# Side-chain replacements in a minibinder against FtsE

The target was FtsE, a cell division ATP-binding protein from Pseudomonadota. Its site comprised helices and loops that placed hydrophobic side chains alongside several arginines.

Target sequence: MINFNHVAFKYRKTDGSADIEAVKDINLNIEEGSFHFLSGPSGAGKTTLFRMMYGDLLPTVGSVTLFNKNVSRLSRDEIAHTRRRMGIVFQDFRLLEHLNVRENVSLPLSLHGKLTFEQEKCVDEILDWVGLGDKLDKHPSFLSGGEKQRVSIARAVVNRPRLLVADEPTGNVDAAMGQRIMHLFTELNKHGTTVVVATHDKDLVNSFPYPCIYLKDGRIVAENLKDVDPAQTPNTPKTDSTGKVA

Starting minibinder, 72 residues: MKRIKRLIKKILKKRGLSFSDYSPSQIKLFEEAFSYAKEKYPEDFENFSEDEIVNKYGGKFYYYVYDFLILR

Backbone model:
Amino acid sequence: MINFNHVAFKYRKTDGSADIEAVKDINLNIEEGSFHFLSGPSGAGKTTLFRMMYGDLLPTVGSVTLFNKNVSRLSRDEIAHTRRRMGIVFQDFRLLEHLNVRENVSLPLSLHGKLTFEQEKCVDEILDWVGLGDKLDKHPSFLSGGEKQRVSIARAVVNRPRLLVADEPTGNVDAAMGQRIMHLFTELNKHGTTVVVATHDKDLVNSFPYPCIYLKDGRIVAENLKDVDPAQTPNTPKTDSTGKVA
Amino acid sequence: MKRIKRLIKKILKKRGLSFSDYSPSQIKLFEEAFSYAKEKYPEDFENFSEDEIVNKYGGKFYYYVYDFLILR
Repeated sequence: MINFNHVAFKYRKTDGSADIEAVKDINLNIEEGSFHFLSGPSGAGKTTLFRMMYGDLLPTVGSVTLFNKNVSRLSRDEIAHTRRRMGIVFQDFRLLEHLNVRENVSLPLSLHGKLTFEQEKCVDEILDWVGLGDKLDKHPSFLSGGEKQRVSIARAVVNRPRLLVADEPTGNVDAAMGQRIMHLFTELNKHGTTVVVATHDKDLVNSFPYPCIYLKDGRIVAENLKDVDPAQTPNTPKTDSTGKVA
Repeated sequence: MKRIKRLIKKILKKRGLSFSDYSPSQIKLFEEAFSYAKEKYPEDFENFSEDEIVNKYGGKFYYYVYDFLILR
């Protein structure tokens, strides 16, 4: 589904300051139908990798493959077409203020014209799932941050994507709603959707049986690592009541 | 802005659609999307007639509107 082969990326500064080398020598394969967490400290390069996963950034060095196609060889049209096959949950929601909740969620479908009855039903069902069934006619300015995030999630999943990439999708909701959102992603994954969730939340990562890719200083430093944060020193003794190791 | 609205009408007509198939808010979003596209990709507009631009975007309009609104 997604492959990074010796990928590096450098942001160009327009203000004359030094360029930022965001990721270095990334080698990563996300197989179709898999579910992965992407974790690491702030500034580790998670957002840069995330933007490459939906074709918004091209690698400076190496190659990125989406849906088994090298994105650097795709035209703008082909990249845009590829994005229609995926759902994207942005950290900053990116809701459209001129549209109400139903219209925002419907956007991936409604660009093609009027929705069918089945599509309208699907939109309302997804909004009920995320607890917004009573807010369909509200505009984003009337929503809390957690409600905006749930609208953003509903929009990302409404077209039943082959690939779902989510940047901090539980960052603005309480733990109960966070679990509900993760169960929605788990259901999509059970039906064949490939899922990648970027998060800082260790409790979230530890609550689910999915592998975690850990990123630090623009490099992958561990895979499938759930119990250790490489940004923290492991010299702190594990708490037991006696200080003894078994 | 008046040129962008005319381009959108021609693109929709080529697809068998019109402004009556959309809400006023959706038409405004199409105008915003093409205003952004003209600013970011001036080479797609500056050296082409309206009909050439319509042919360029007509079959691909739906792929781009989402990108121009959400990924900017």

In the starting design, binder helix 4 ran across target Arg76, Arg83, Arg84 and Phe90, and shared target Leu96 and Leu111 with binder helix 2. All structures and binding outcomes here were computed, and none was measured. Each mutant was made from, and compared with, the best design up to that point, called the template.

## 1. Tyr57Arg

The Tyr57Arg replacement was predicted to be neutral with respect to affinity. Tyr57, in binder helix 3, had only grazed target Arg76. The arginine formed a salt bridge with target Asp77 but lay near the like charge of Arg76, so attraction and repulsion may have cancelled. The template was unchanged.

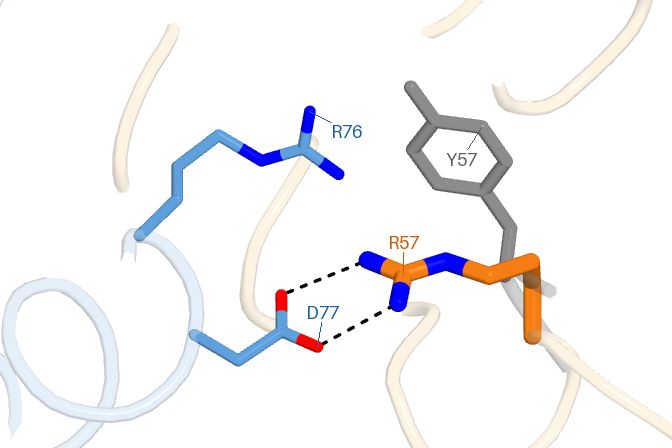
Tyr57Arg beside target Arg76 and Asp77, with the old side chain gray, the new one orange and target residues blue. In every panel, a dashed line is a polar contact in that particular model; the text goes by what most predictions agree on, which may be fewer bonds.

## 2. Glu32His/Lys60His/Asp67Tyr

In the model, Glu32His/Lys60His/Asp67Tyr seemed unfavorable to binding. In binder helix 4, Asp67 had formed salt bridges with target Arg83 and Arg84, whereas tyrosine merely rested against Arg83. Binder loop position 60 exchanged its salt bridge to target Asp77 for a hydrogen bond, and His32 in helix 2 made no lasting contact. Lost charge pairing was a plausible cause, although no replacement was isolated. The mutant was discarded.

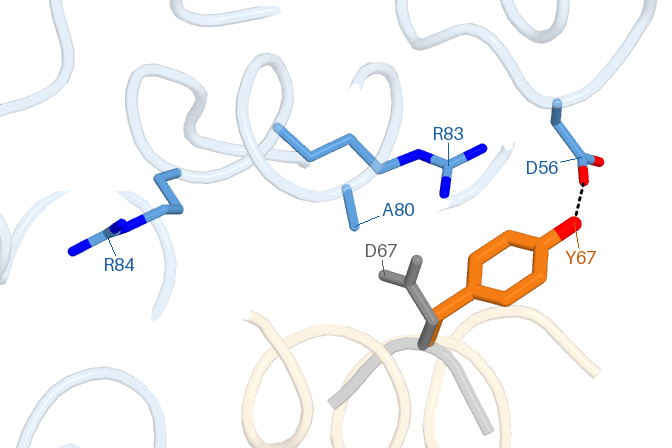
Asp67Tyr with target Asp56, Ala80, Arg83 and Arg84.

## 3. Leu17Tyr/Gln26Val/Leu29Val

The Leu17Tyr/Gln26Val/Leu29Val mutant was predicted to bind more strongly and became the template. In binder helix 2, Val26 settled against target Ser110 and Leu111, where glutamine had made little contact, and Val29 kept target Leu96 while releasing Leu99. Binder loop residue Tyr17 had no stable partner. A better hydrophobic fit around Leu111 may have helped, but the credit could not be divided.

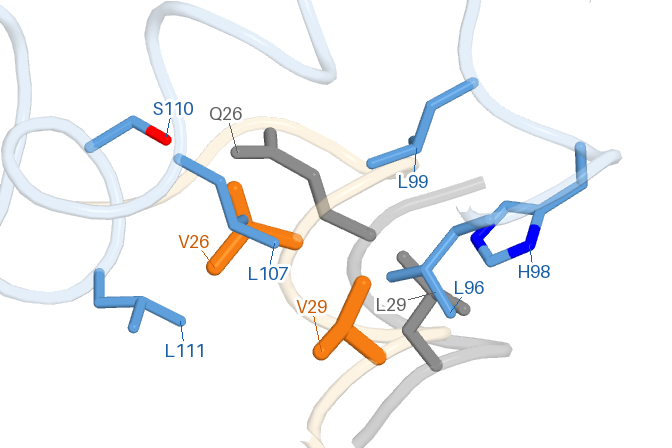
Leu29Val and Gln26Val with target Leu96, Leu99, Ser110 and Leu111.

## 4. Tyr22Phe/Tyr57Arg

The computed effect of Tyr22Phe/Tyr57Arg on binding was favorable, and both replacements were carried forward. Binder loop residue Phe22 retained target His112 and Gly113, though not Leu111, while binder Tyr17 and Tyr66 gained packing against His112. Arg57 made no persistent contact and had been neutral earlier, which pointed indirectly to Phe22 and closer packing around His112.

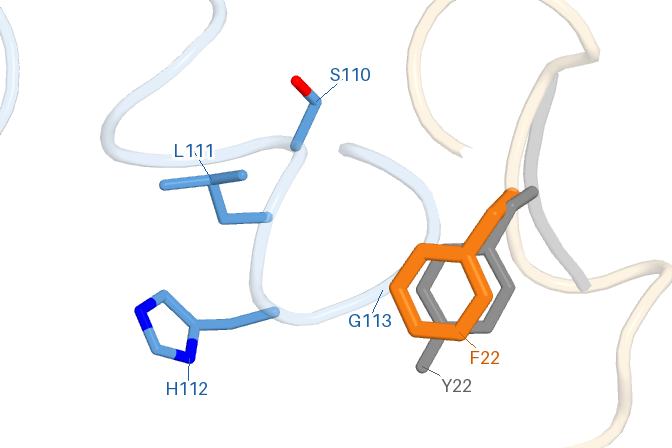
Tyr22Phe with target Ser110, Leu111, His112 and Gly113.

## 5. Lys28Leu/Phe30Ile

The Lys28Leu/Phe30Ile replacements reduced predicted affinity and were dropped. Both lay in binder helix 2. Leu28 touched target His98 as lysine had, but Ile30 scarcely reached target Leu111, against which phenylalanine had packed. Binder Phe22 also lost target His112. Poorer coverage of Leu111 by the smaller side chain was one likely explanation.

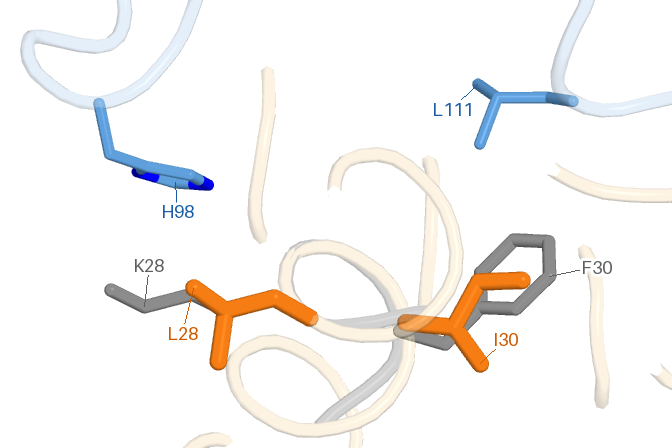
Lys28Leu and Phe30Ile with target His98 and Leu111.

## 6. Phe22Asp/Leu71Gln

When modelled in the template, Phe22Asp/Leu71Gln seemed highly unfavorable to binding. Asp22 lost the ring's contacts with target His112 and Gly113, and neighboring binder Asp21 lost its backbone hydrogen bond to target Lys114. In helix 4, Gln71 only brushed target Asp56, where leucine had packed. Either exchange of a hydrophobic side chain for a polar one could have loosened the interface, and neither was kept.

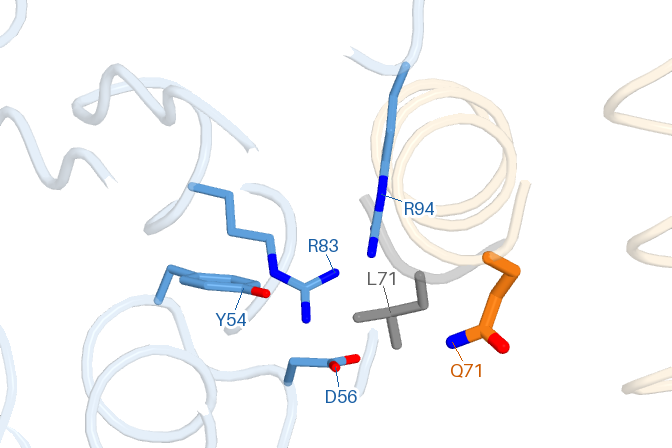
Leu71Gln with target Tyr54, Asp56, Arg83 and Arg94.

## 7. Ser25Lys/Tyr66Asn/Phe68Tyr

The Ser25Lys/Tyr66Asn/Phe68Tyr mutant was computed to bind less strongly and was set aside. In binder helix 4, Tyr66 had contacted target Arg83, Arg84, Leu111 and His112, of which Asn66 retained only Arg84. Tyr68 largely withdrew from target Leu96. In helix 2, Lys25 replaced serine's hydrogen bond to target Glu103 with a salt bridge, which apparently did not offset the lost packing.

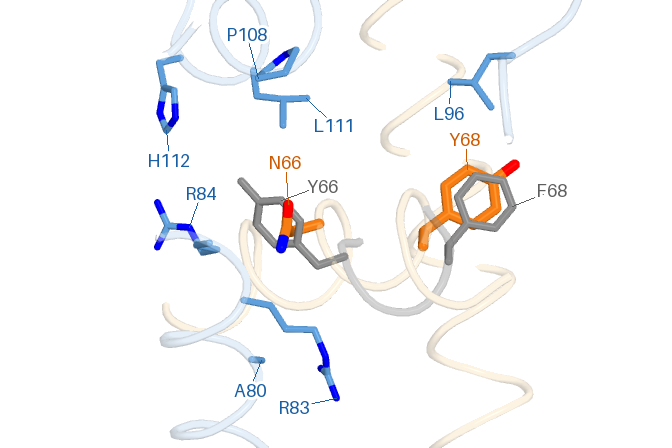
Tyr66Asn and Phe68Tyr with target Arg83, Arg84, Leu96, Leu111 and His112.

## 8. Tyr17Phe/Phe22Tyr

The predicted effect of Tyr17Phe/Phe22Tyr on binding was detrimental, so the template stood. Binder Tyr17 had lain against target His112 and hydrogen-bonded to its backbone, whereas Phe17 barely met it. Tyr22 kept target Gly113 but also lost His112. The placement of a hydroxyl in this binder loop thus appeared to matter, although the two positions were not separated.

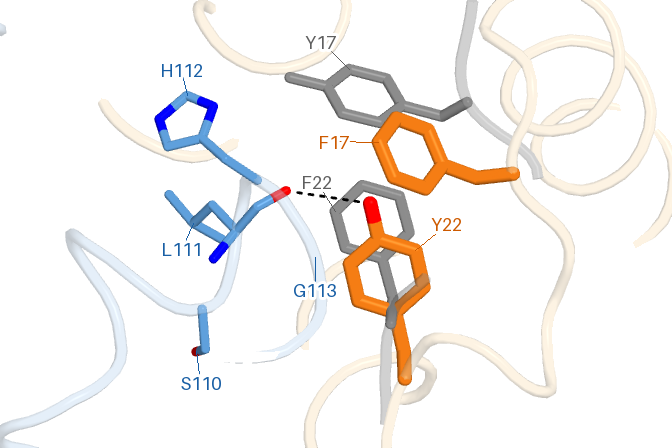
Phe22Tyr and Tyr17Phe with target Leu111, His112 and Gly113.

## 9. Val29Phe/Tyr66Phe

The Val29Phe/Tyr66Phe replacements greatly reduced modelled affinity and were rejected. Phe66 kept target Arg84 and Leu111 but lost the hydrogen bond to His112 and the packing against His112 and Arg83. The bulkier Phe29 reached target Leu107 and Leu111, while binder Val26 lost Leu111. The missing hydroxyl, crowding along helix 2, or both could have been responsible.

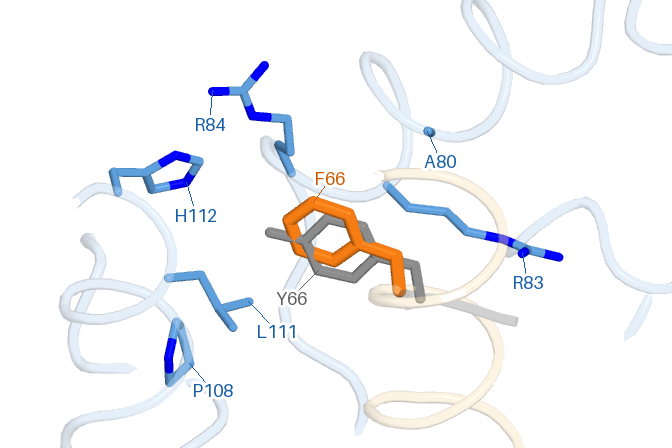
Tyr66Phe with target Arg83, Arg84, Leu111 and His112.

## 10. Gly58Tyr

Placed in the template, Gly58Tyr seemed inconsequential for predicted binding and was not retained. Neither residue at this binder loop position engaged the target steadily. New contacts elsewhere, from binder Val29 to target Leu99 and binder Arg72 to target Leu96, brought no evident benefit.

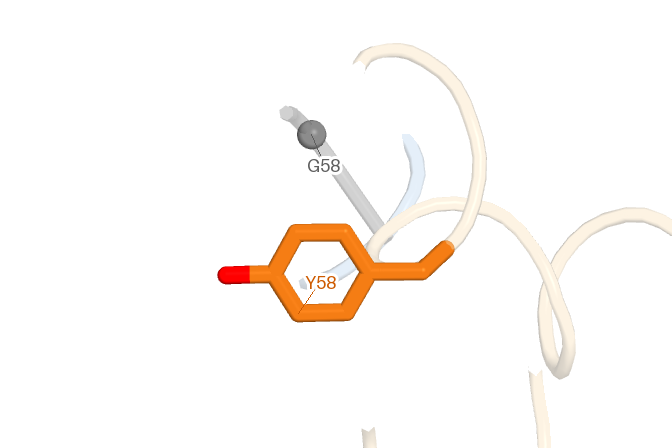
Gly58Tyr, with the old binder laid onto the new pose and no target residue near enough to draw.

## 11. Lys60Arg

The Lys60Arg mutant was predicted to bind about as strongly as the template, which was kept. In this template, binder Lys60 lay against target Arg76, bringing positive charges together. Arginine reproduced both the packing and the charge, consistent with the unchanged result.

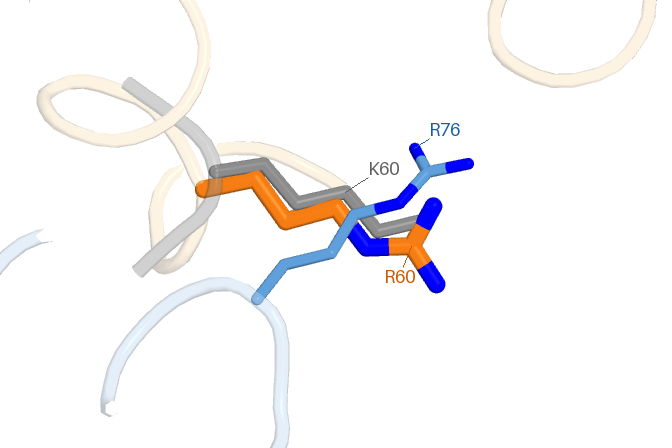
Lys60Arg beside target Arg76.

## 12. Tyr66Asp

The modelled effect of Tyr66Asp on binding was detrimental, and tyrosine was retained. Asp66 touched target Ala80 and formed a salt bridge with Arg83, but gave up Arg84, Leu111 and His112. Binder Asp67 meanwhile lost its own bridge to Arg83. This single replacement suggested that the broad reach of tyrosine was worth more than another acid near the arginines.

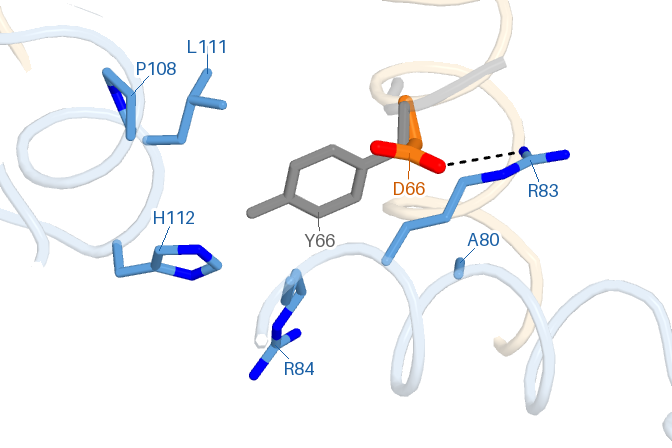
Tyr66Asp with target Ala80, Arg83, Arg84, Leu111 and His112.

## 13. Lys60Tyr

The Lys60Tyr replacement enhanced predicted affinity and entered the template. Tyrosine packed against target Arg76 as lysine had, but without the positive charge. Relief of repulsion would also explain why arginine had offered no gain, and an aromatic ring can interact favorably with a guanidinium group.

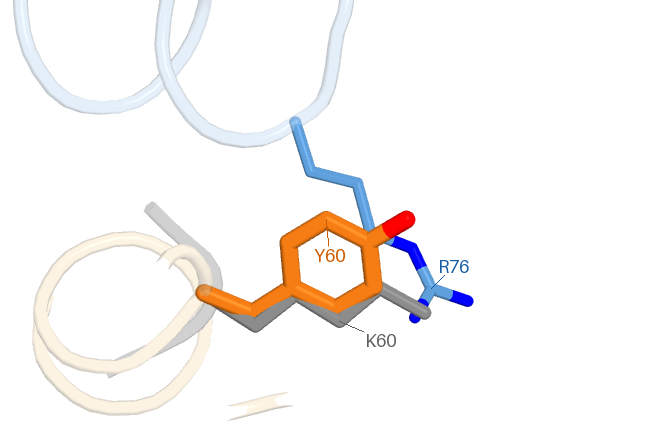
Lys60Tyr beside target Arg76.

## 14. Ser25Lys/Tyr60His

Ser25Lys/Tyr60His seemed to make little difference to computed binding and was not adopted. His60 stayed against target Arg76 and added a hydrogen bond to it. Lys25 again formed a salt bridge with target Glu103 and reached His98 and Leu99. Another largely uncharged ring may therefore suffice at binder position 60, unless opposing effects cancelled.

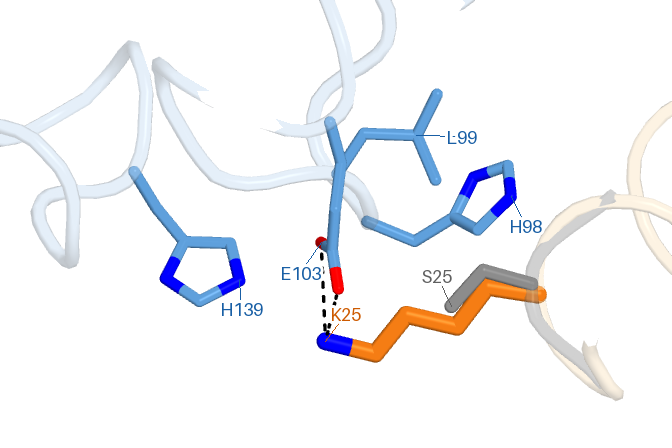
Ser25Lys with target His98, Leu99, Glu103 and His139.

## 15. Tyr63Gln

The Tyr63Gln mutant was predicted to bind less strongly and was discarded. In binder helix 4, Tyr63 had covered target Arg76 and Ile79. Glutamine kept Arg76 and hydrogen-bonded to it but lost Ile79, while binder Tyr66 ceased to pack against target His112. The new polar bond apparently did not compensate for the ring's surface.

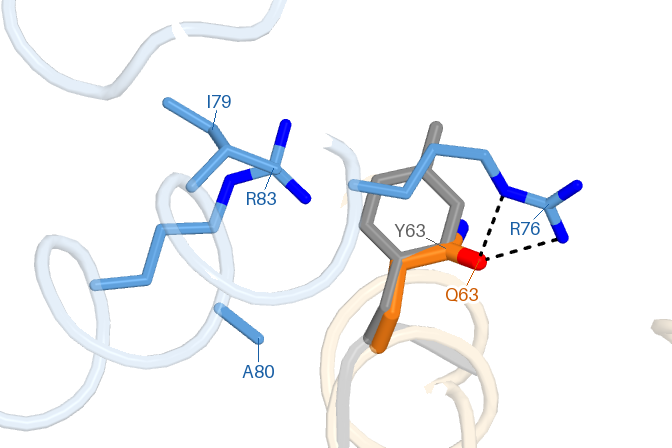
Tyr63Gln with target Arg76, Ile79, Ala80 and Arg83.

## Final design and preferences of the site

The best design was mutant 13, carrying Leu17Tyr/Tyr22Phe/Gln26Val/Leu29Val/Tyr57Arg/Lys60Tyr. Its predicted binding was far better than that of the starting design, and its interface was modelled with confidence.

Final sequence: MKRIKRLIKKILKKRGYSFSDFSPSVIKVFEEAFSYAKEKYPEDFENFSEDEIVNKRGGYFYYYVYDFLILR

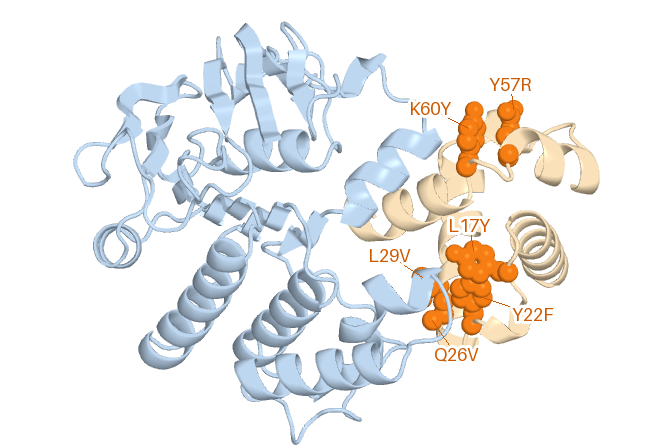
The final complex, with the target pale blue, the binder pale orange and side chains that differ from the start as orange spheres.

The predictions favored aromatic side chains against the target's arginines. The clearest evidence came from single replacements, which supported an uncharged ring at binder position 60 beside Arg76, tyrosine at 63 over Arg76 and Ile79, and tyrosine at 66 spanning Arg83, Arg84, Leu111 and His112. Binder Ile70 rested on target Tyr54, Ile88 and Phe90 but was never varied.

With less certainty, the combined replacements favored binder Asp67 opposite target Arg83, binder Tyr17 and Phe22 around target His112, and binder Leu71 near target Asp56. Along helix 2, they favored compact valines at 26 and 29 and phenylalanine at 30, together covering target Leu96 and Leu111.

The predictions argued against positive charge at binder position 60, against trading interface rings for smaller polar side chains, and possibly against bulk at 29. New salt bridges or hydrogen bonds did not rescue mutants that had surrendered aromatic packing.